# Redesigning a minibinder against a TetR family regulator

The target is a TetR family transcriptional regulator from Alphaproteobacteria.

Target sequence: MARPYSFDPKAALETAMHVFWRDGYDMASLSSLQSAMGIQRGSLYQEFGSKKGLFLKALDRYVEDFVDPGIALLMSPDGAGQDRIDQFFALIPDDEKRGCLLCNSAAGAAGTDDDVRSAISEQLERLRKAFDYALADDDPDPAHRRAKAEQLTQMYIGIRVEARAGS

Starting binder: GKRSELYDILLDSVQGPPIGEESAARAKRNEKRAKELVKEMGPSGVDQAMEIGEELLAKVKNPFIRAVLELWLKSLQ

Computed backbone of the complex, before any changes:
């Protein structure tokens, strides 16, 4: 019997995510993506639409696996908000030299595409709101909290960019 | 039942919010409901929450997720 798929879309997407995380959007060629994913170009386009479509799904997978747990920590029901913030930063892996796919994508050619820029901005805003939530226990001023949450988000980006640069 | 619902809340709480749902509202709803469930399960409620937490911790390596579970379990004691 003919199969509907010759590959596992979830596993292929995870592999693509790691290629984009390692190489960046521009340097991740369709050829290298196909080879790593173990699929033909036709299947890539049928399942993901385009390299950009694949990238956006890979970004979603990255957020789900590597950003959402941090947001969940900041939003947790116990402990002081500042302790959750301190724990968030303490748990950033110190050996992940690829940095953060979300942060990396903002700086590259992918970050000039409106759809990609929108997706990145939305995810960074989710992180900012999680910091804001954690700060609320000790800081009743919404404008001051917003400014501090923005600073914490910028600090996260800086840490992840430095990890990629090797500092 | 109530144990199964508590399990689902803990599993949901280690993940980010669903698309289109306000994160703060979700967190507060989950916290309120989880505490209600523990109370409604009577004298064994805390023990059942700890058992669920241990079951989930046995499956998870991600240190952020482990930290979330630990904070949740502390809040339900």
């Amino acid at each position: 019997m003919a199969r509907p798929y010759s590959f596992d879309p979830k596993a292929a997407l995870e592999t693509a995510m790691h290629v984009f995380w390692r190489d960046g959007y521009d340097m991740a060629s369709l050829s290298s993506l196909q080879s790593a994913m173990g699929i033909q170009r036709g299947s890539l386009y049928q399942e993901f639409g385009s390299k950009k479509g694949l990238f956006l799904k890979a970004l979603d997978r990255y957020v789900e696996d590597f950003v959402d747990p941090g947001i969940a920590l900041l939003m947790s029901p116990d402990g002081a908000g500042q302790d959750r913030i301190d724990q968030f930063f303490a748990l950033i892996p110190d050996d992940e030299k690829r940095g953060c796919l979300l942060c990396n994508s903002a700086a590259g050619a992918a970050g000039t595409d409106d759809d990609v820029r929108s997706a990145i901005s939305e995810q960074l805003e989710r992180l900012r709101k999680a910091f804001d939530y954690a700060l609320a226990d000790d800081d009743p001023d919404p404008a001051h909290r917003r400014a501090k949450a923005e600073q914490l988000t910028q600090m996260y980006i800086g840490i992840r960019v430095e990890a990629r640069a090797g500092s | 039942g109530k144990r199964s619902e508590l399990y689902d809340i803990l599993l949901d709480s280690v993940q980010g919010p669903p698309i289109g749902e306000e994160s703060a509202a979700r967190a507060k709803r989950n916290e309120k409901r989880a505490k209600e469930l523990v109370k409604e399960m009577g004298p064994s409620g805390v023990d059942q929450a700890m058992e669920i937490g241990e079951e989930l911790l046995a499956k998870v390596k991600n240190p952020f997720i482990r930290a979330v579970l630990e904070l949740w379990l502390k809040s339900l004691q």

All structures and binding outcomes here are computational predictions, and none comes from an assay.

## 1. Glu31Ile and Phe64Glu

In the starting binder, our first reference, Glu31 rests on target Pro77, and Phe64 sits among target Pro69, Gly70, Leu73, Phe88 and Leu91. In the Glu31Ile/Phe64Glu variant, the predicted hold on the target is far weaker. No reliable pose emerges. Burying a carboxylate in that hydrophobic pocket is the likelier problem, though the changes are not separated.

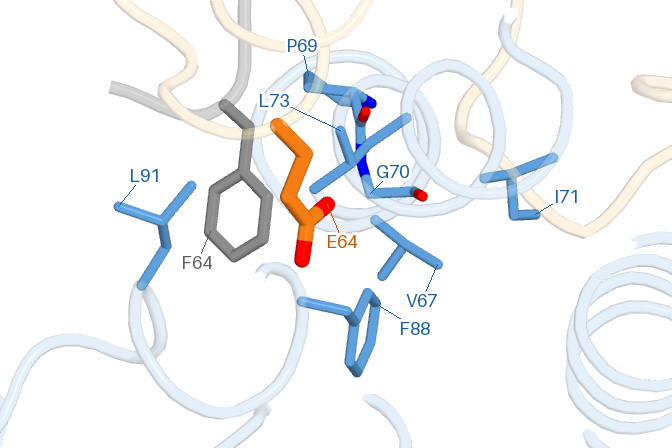
Phe64Glu overlaid on the reference pose, with the old side chain gray, the new one orange, and target residues including Pro69, Phe88 and Leu91 blue. In every panel, a dashed line is a polar contact in that particular model; the discussion ignores those that don't recur across predictions.

## 2. Ala67Asp and Ser75Ala

Binder Ala67 grazes target Leu73, Gln87 and Leu91, while Ser75 lies against target Pro77 and Asp78. Ala67Asp with Ser75Ala leaves the modelled hold much looser than the reference's. The binder cannot be placed with confidence. A charge beside two leucines could be costly, as could losing the hydroxyl near Asp78.

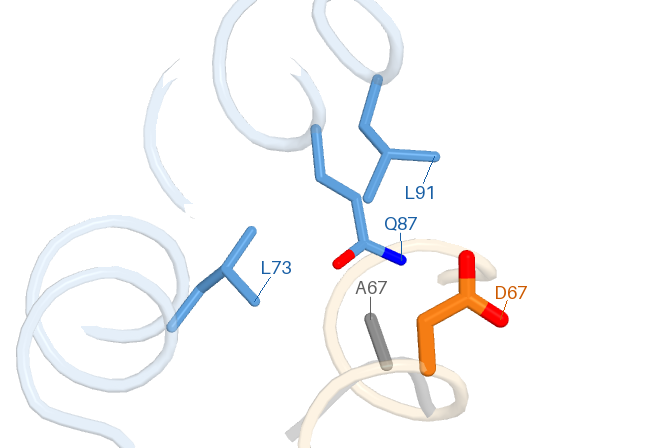
Ala67Asp overlaid on the reference pose, beside target Leu73, Gln87 and Leu91.

## 3. Asn62Leu and Leu71Glu

Asn62, in a binder loop, brushes target Asp65 and Pro69; Leu71, on helix 4, meets target Ser76, Asp78 and Arg84. Carrying Asn62Leu and Leu71Glu, the binder forms a far weaker predicted interaction than the reference. There is no dependable pose, but the new glutamate may be repelled by Asp78.

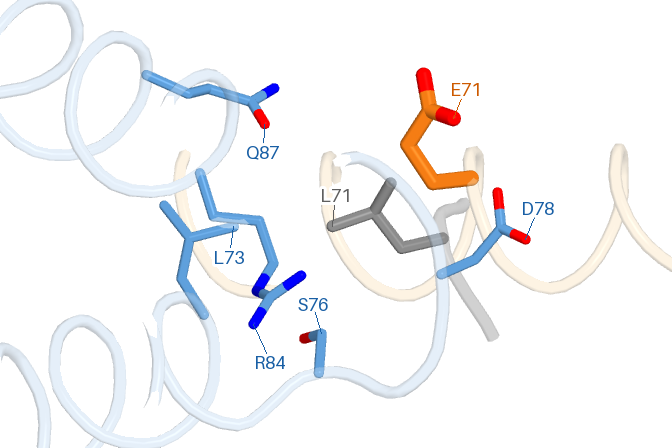
Leu71Glu overlaid on the reference pose, near target Ser76, Asp78 and Arg84.

## 4. Pro17Glu and Asn62Leu

Asn62Leu returns, now with a change at binder Pro17, a loop residue touching target Ile71. In the Pro17Glu/Asn62Leu variant, the computed hold is far weaker. Its placement is uncertain. Glutamate may sit poorly near target Asp68, although Asn62Leu, shared with the previous trial, could account for both losses.

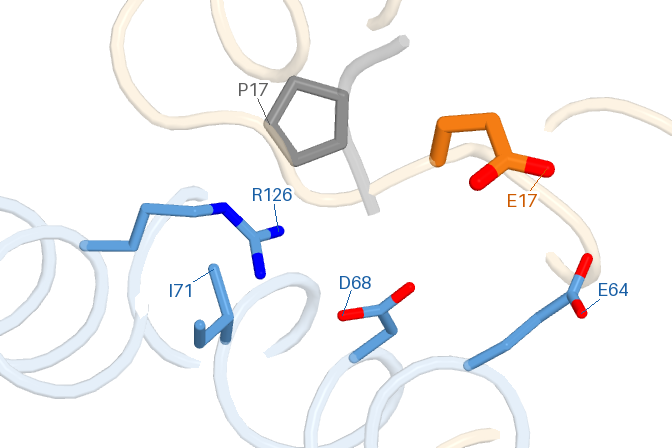
Pro17Glu with target Glu64, Asp68, Ile71 and Arg126.

## 5. Val68Gly and Ser75Asn

Binder Val68 covers target Ala72 and Leu73, and Ser75, two turns along, meets target Pro77 and Asp78. Val68Gly with Ser75Asn leaves the predicted hold much looser. No convincing complex results. Glycine removes a hydrophobic contact and tends to destabilize helices, making it the stronger suspect.

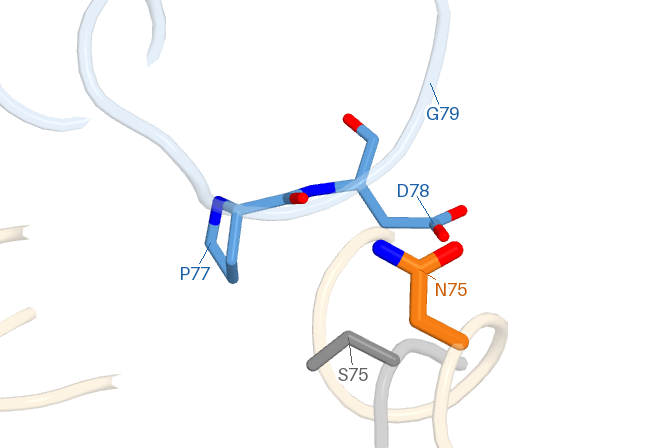
Ser75Asn overlaid on the reference pose, beside target Pro77, Asp78 and Gly79.

## 6. Ala24Lys and Asn62His

Ala24, on binder helix 2, lies against target Tyr133, while Asn62 skims target Asp65 and Pro69. With Ala24Lys and Asn62His, the modelled interaction falls far below the reference's. The pose is unresolved. Lysine may not fit where a methyl group did, but the histidine could also be responsible.

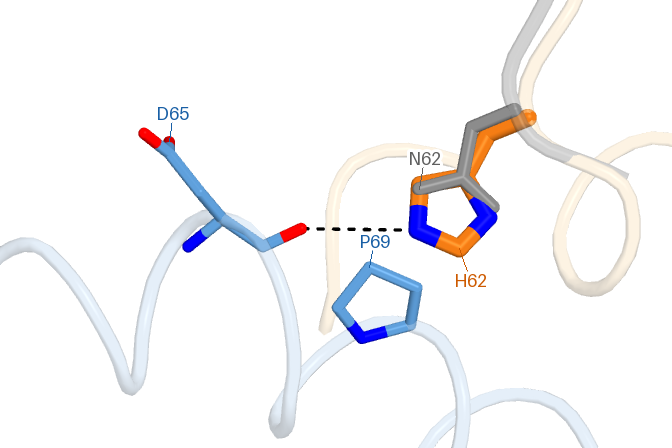
Asn62His with target Asp65 and Pro69.

## 7. Ala24Val and Leu71Gln

These changes alter the binder's alanine against target Tyr133 and its leucine against target Ser76, Asp78 and Arg84. In the Ala24Val/Leu71Gln variant, the expected hold is far weaker. Again no trustworthy pose appears. Crowding at position 24 and lost nonpolar packing at 71 are both plausible.

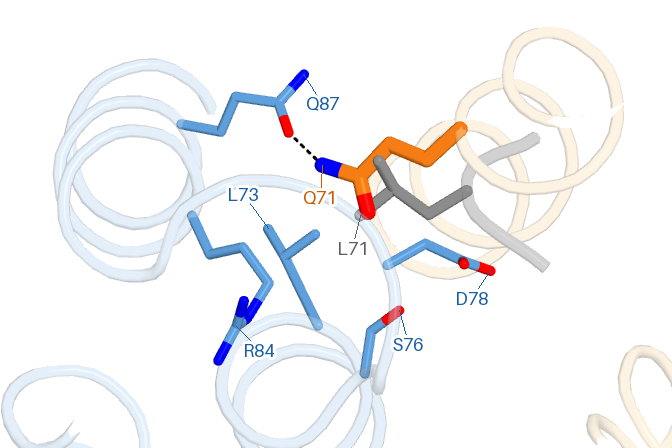
Leu71Gln with target Ser76, Asp78, Arg84 and Gln87.

## 8. Gly1Ser and Trp72Arg

Binder Gly1 has no lasting contact with the target, and Trp72 leans on target Pro77. Gly1Ser with Trp72Arg leaves the predicted hold much tighter, and this variant becomes the reference.

Arg72 packs against target Asp78 and forms a salt bridge with it, while Ser1 stays uninvolved, so the charge pair probably explains the gain. Elsewhere, binder Ala27 reaches target Pro77, Phe64 loses target Leu73, and binder Glu31 now lies near the like charge of Asp78.

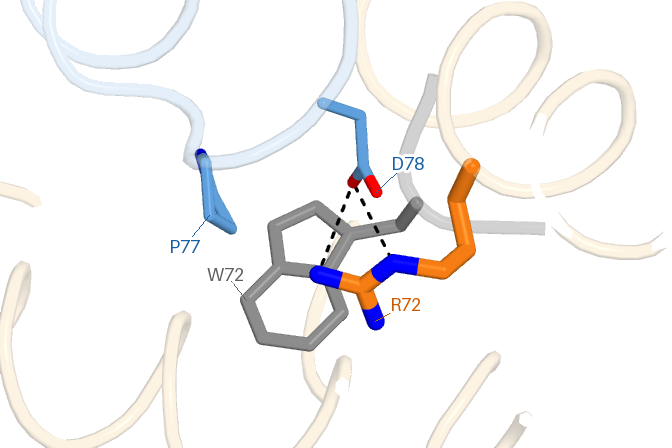
Trp72Arg with target Pro77 and Asp78.

## 9. Asn62Thr and Arg72Tyr

In the new reference, binder Asn62 rests on target Pro69 and Arg72 pairs with target Asp78. Carrying Asn62Thr and Arg72Tyr, the binder makes a far weaker computed interaction. No reliable pose remains. Tyrosine cannot keep the salt bridge, a likely cost, though the threonine may contribute.

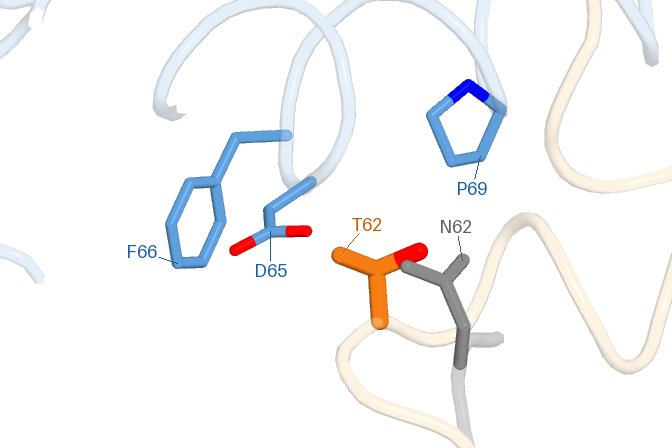
Asn62Thr with target Asp65, Phe66 and Pro69.

## 10. Asn62Arg and Phe64Trp

Binder Asn62 and Phe64 both touch target Pro69, and the ring also meets target Gly70, Phe88 and Leu91. In the Asn62Arg/Phe64Trp variant, the predicted hold is weaker.

Yet Arg62 hydrogen-bonds to the backbone of target Asp65, and Trp64 adds target Leu73, Ile92 and Tyr156, plus a hydrogen bond to the Phe88 backbone. These richer contacts do not explain the loss.

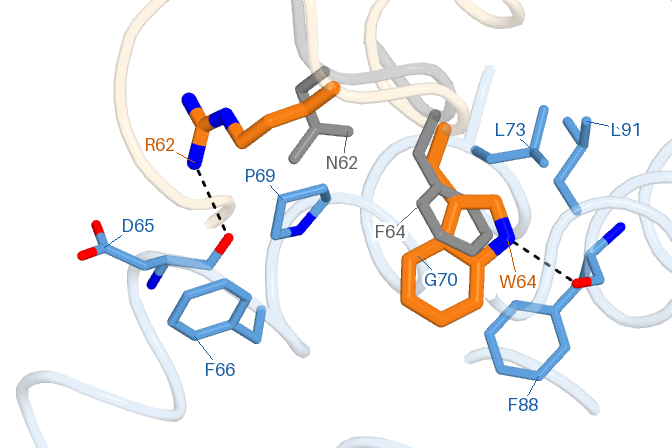
Phe64Trp and Asn62Arg with target Asp65, Pro69, Phe88 and Leu91.

## 11. Pro18Val and Ser75Asn

Binder Pro18 only grazes target Asp68, and Ser75 hydrogen-bonds to target Asp78. Pro18Val with Ser75Asn leaves the modelled hold about as it was, so neither is kept.

Val18 touches target Met75 and makes a backbone hydrogen bond with target Ala72. Asn75 preserves the bond to Asp78, and this apparent tolerance points further toward Val68Gly as the trouble in trial 5.

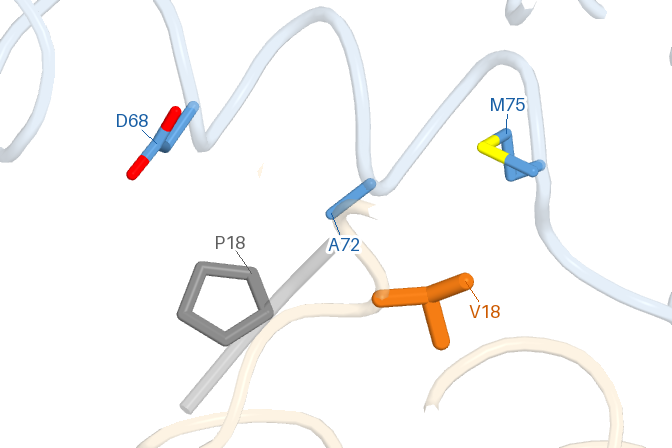
Pro18Val with target Asp68, Ala72 and Met75.

## 12. Phe64Val and Ile65Thr

Binder Phe64 fills the hydrophobic pocket, and neighbouring Ile65 rests on target Pro69. With Phe64Val and Ile65Thr, the predicted interaction is far weaker than the reference's.

Val64 touches target Pro69, Leu73 and Leu91 but misses Gly70 and Phe88. Thr65 hardly reaches Pro69, and binder Ala67 loses Leu73. The smaller side chains probably leave this nonpolar surface underpacked.

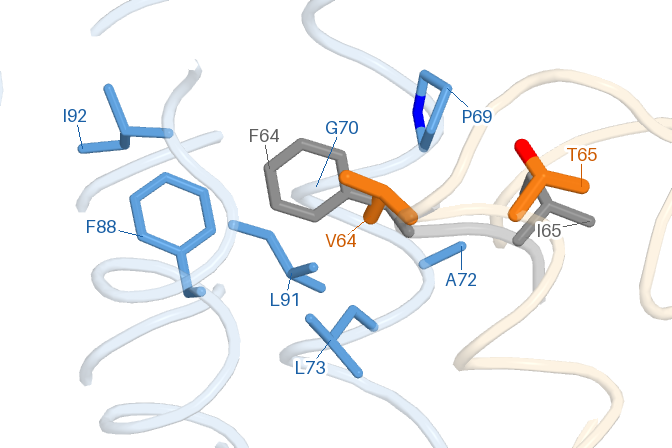
Phe64Val and Ile65Thr with target Pro69, Leu73, Phe88 and Leu91.

## 13. Leu71Gln and Arg72Lys

Binder Leu71 lies against target Asp78 and Arg84, beside the salt bridge made by Arg72. In the Leu71Gln/Arg72Lys variant, the computed hold is far weaker.

Lys72 retains the bridge, whereas Gln71 trades the leucine's packing for a hydrogen bond to target Gln87. That exchange looks like the main cost.

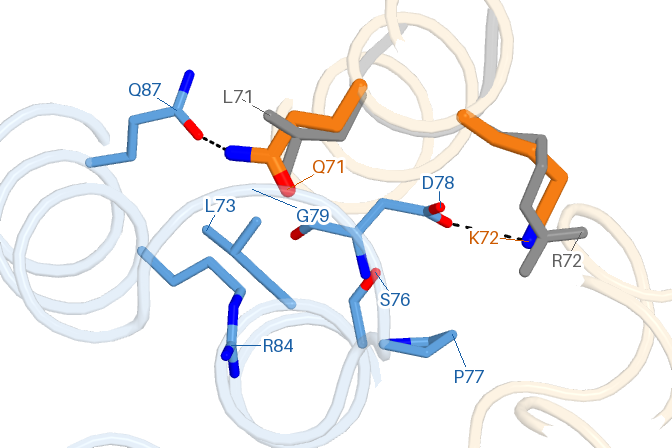
Leu71Gln and Arg72Lys with target Asp78, Arg84 and Gln87.

## 14. Gly16Asn and Glu31Ala

Binder Gly16 makes no persistent target contact; Glu31 touches target Pro77, close to Asp78. Gly16Asn with Glu31Ala leaves the predicted hold tighter, and both changes pass into the reference.

Ala31 keeps the Pro77 contact, presumably while relieving the repulsion from Asp78. Asn16 has no steady contact itself, but binder Pro17 and Pro18 now settle on target Ala72, and Pro18 also on target Met75. Either change could be helping.

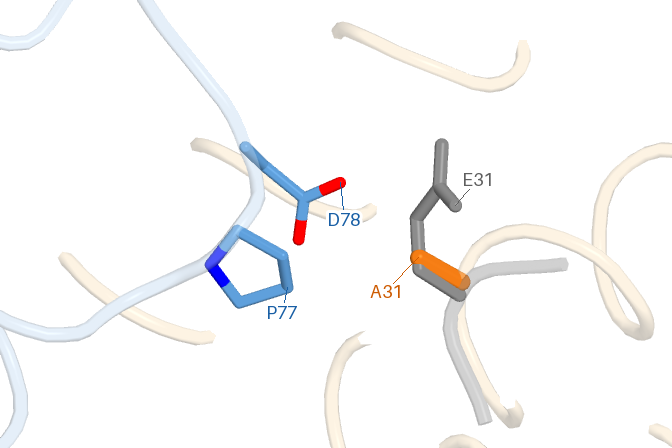
Glu31Ala with target Pro77 and Asp78.

## 15. Val68Pro and Ser75Lys

Binder Val68 sits on target Ala72 and Leu73, and Ser75 hydrogen-bonds to target Asp78. Carrying Val68Pro and Ser75Lys, the binder forms a far weaker modelled interaction.

Pro68 touches target Leu73 and Ser76, while Lys75, despite its charge, finds no stable partner. Among other shifts, binder Lys28 loses target Pro77 and Leu71 loses target Arg84. Proline may distort helix 4, compounding the lost hydrogen bond.

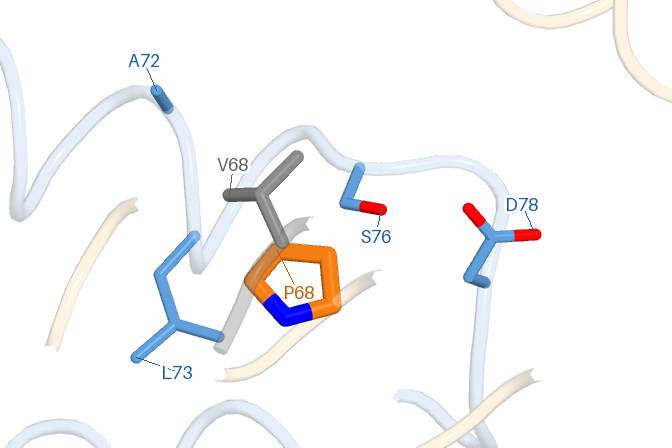
Val68Pro with target Ala72, Leu73 and Ser76.

## 16. Gly20Tyr and Leu71His

Binder Gly20 brushes target Met75, and Leu71 contacts target Asp78 and Arg84. In the Gly20Tyr/Leu71His variant, the expected hold is essentially unchanged, and the reference stands.

Tyr20 reaches target Arg126. His71 hydrogen-bonds to target Gln87, as glutamine did, but also packs against target Asp78 and Gly79. That packing may be why it fares better, unless the tyrosine is masking a loss.

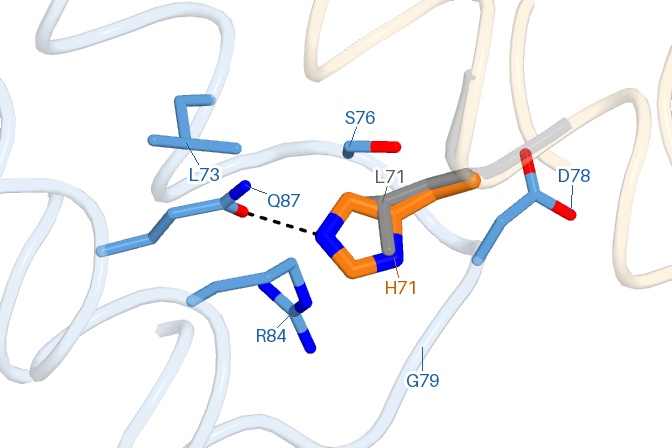
Leu71His with target Asp78, Gly79, Arg84 and Gln87.

## 17. Pro17Tyr and Arg72Lys

Binder Pro17 rests on target Ala72, and binder Arg72 pairs with target Asp78. Pro17Tyr with Arg72Lys leaves the predicted hold much as it was, and neither is carried forward.

Tyr17 adds target Asp68, while binder Ile19 loses target Ala72. Lys72 again keeps the salt bridge, which suggests that Leu71Gln caused the loss in trial 13.

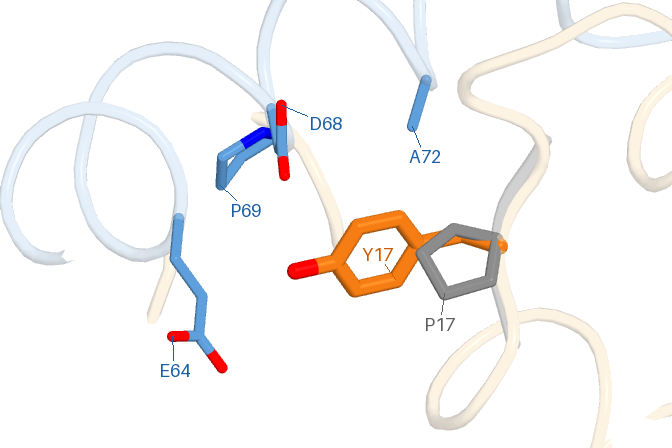
Pro17Tyr with target Glu64, Asp68, Pro69 and Ala72.

## What this target wants from a binder

The best design is that of trial 14, carrying Gly1Ser, Gly16Asn, Glu31Ala and Trp72Arg. It has a confidently modelled interface and is predicted to bind far better than the start.

Final binder: SKRSELYDILLDSVQNPPIGEESAARAKRNAKRAKELVKEMGPSGVDQAMEIGEELLAKVKNPFIRAVLELRLKSLQ

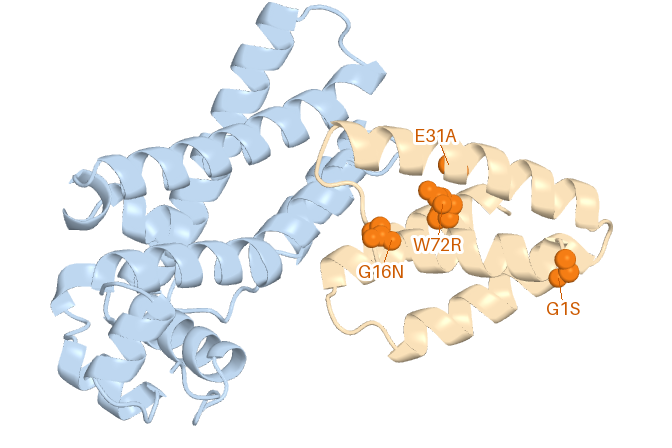
The final complex, with the target pale blue, the binder pale orange, and side chains that differ from the start as orange spheres.

Because the changes came in pairs, preferences at single positions are inferences. The predictions favor a nonpolar face on binder helix 4: Phe64 in the pocket lined by target Pro69, Leu73, Phe88 and Leu91, supported by binder Ile65, Ala67 and Val68. Position 71 needs a side chain that packs, such as leucine or possibly histidine.

Around target Asp78, they favor arginine or lysine at binder position 72, a small hydrogen-bond donor at 75, and a small, uncharged residue at 31. Binder helix 2 adds Ala24 against target Tyr133, and Ala27 and Lys28 against target Pro77. Binder loop residues 17 to 19 cover target Ala72 and its neighbours, and appear to accept some hydrophobic substitutions.

The predictions disfavor acidic residues near the pocket or the target's own carboxylates, glycine or proline at binder position 68, glutamine at 71, lysine at 75, and extra bulk at 24. Every variant that replaces binder Asn62 or Phe64 is predicted to bind more weakly, even the one that adds hydrogen bonds at both positions.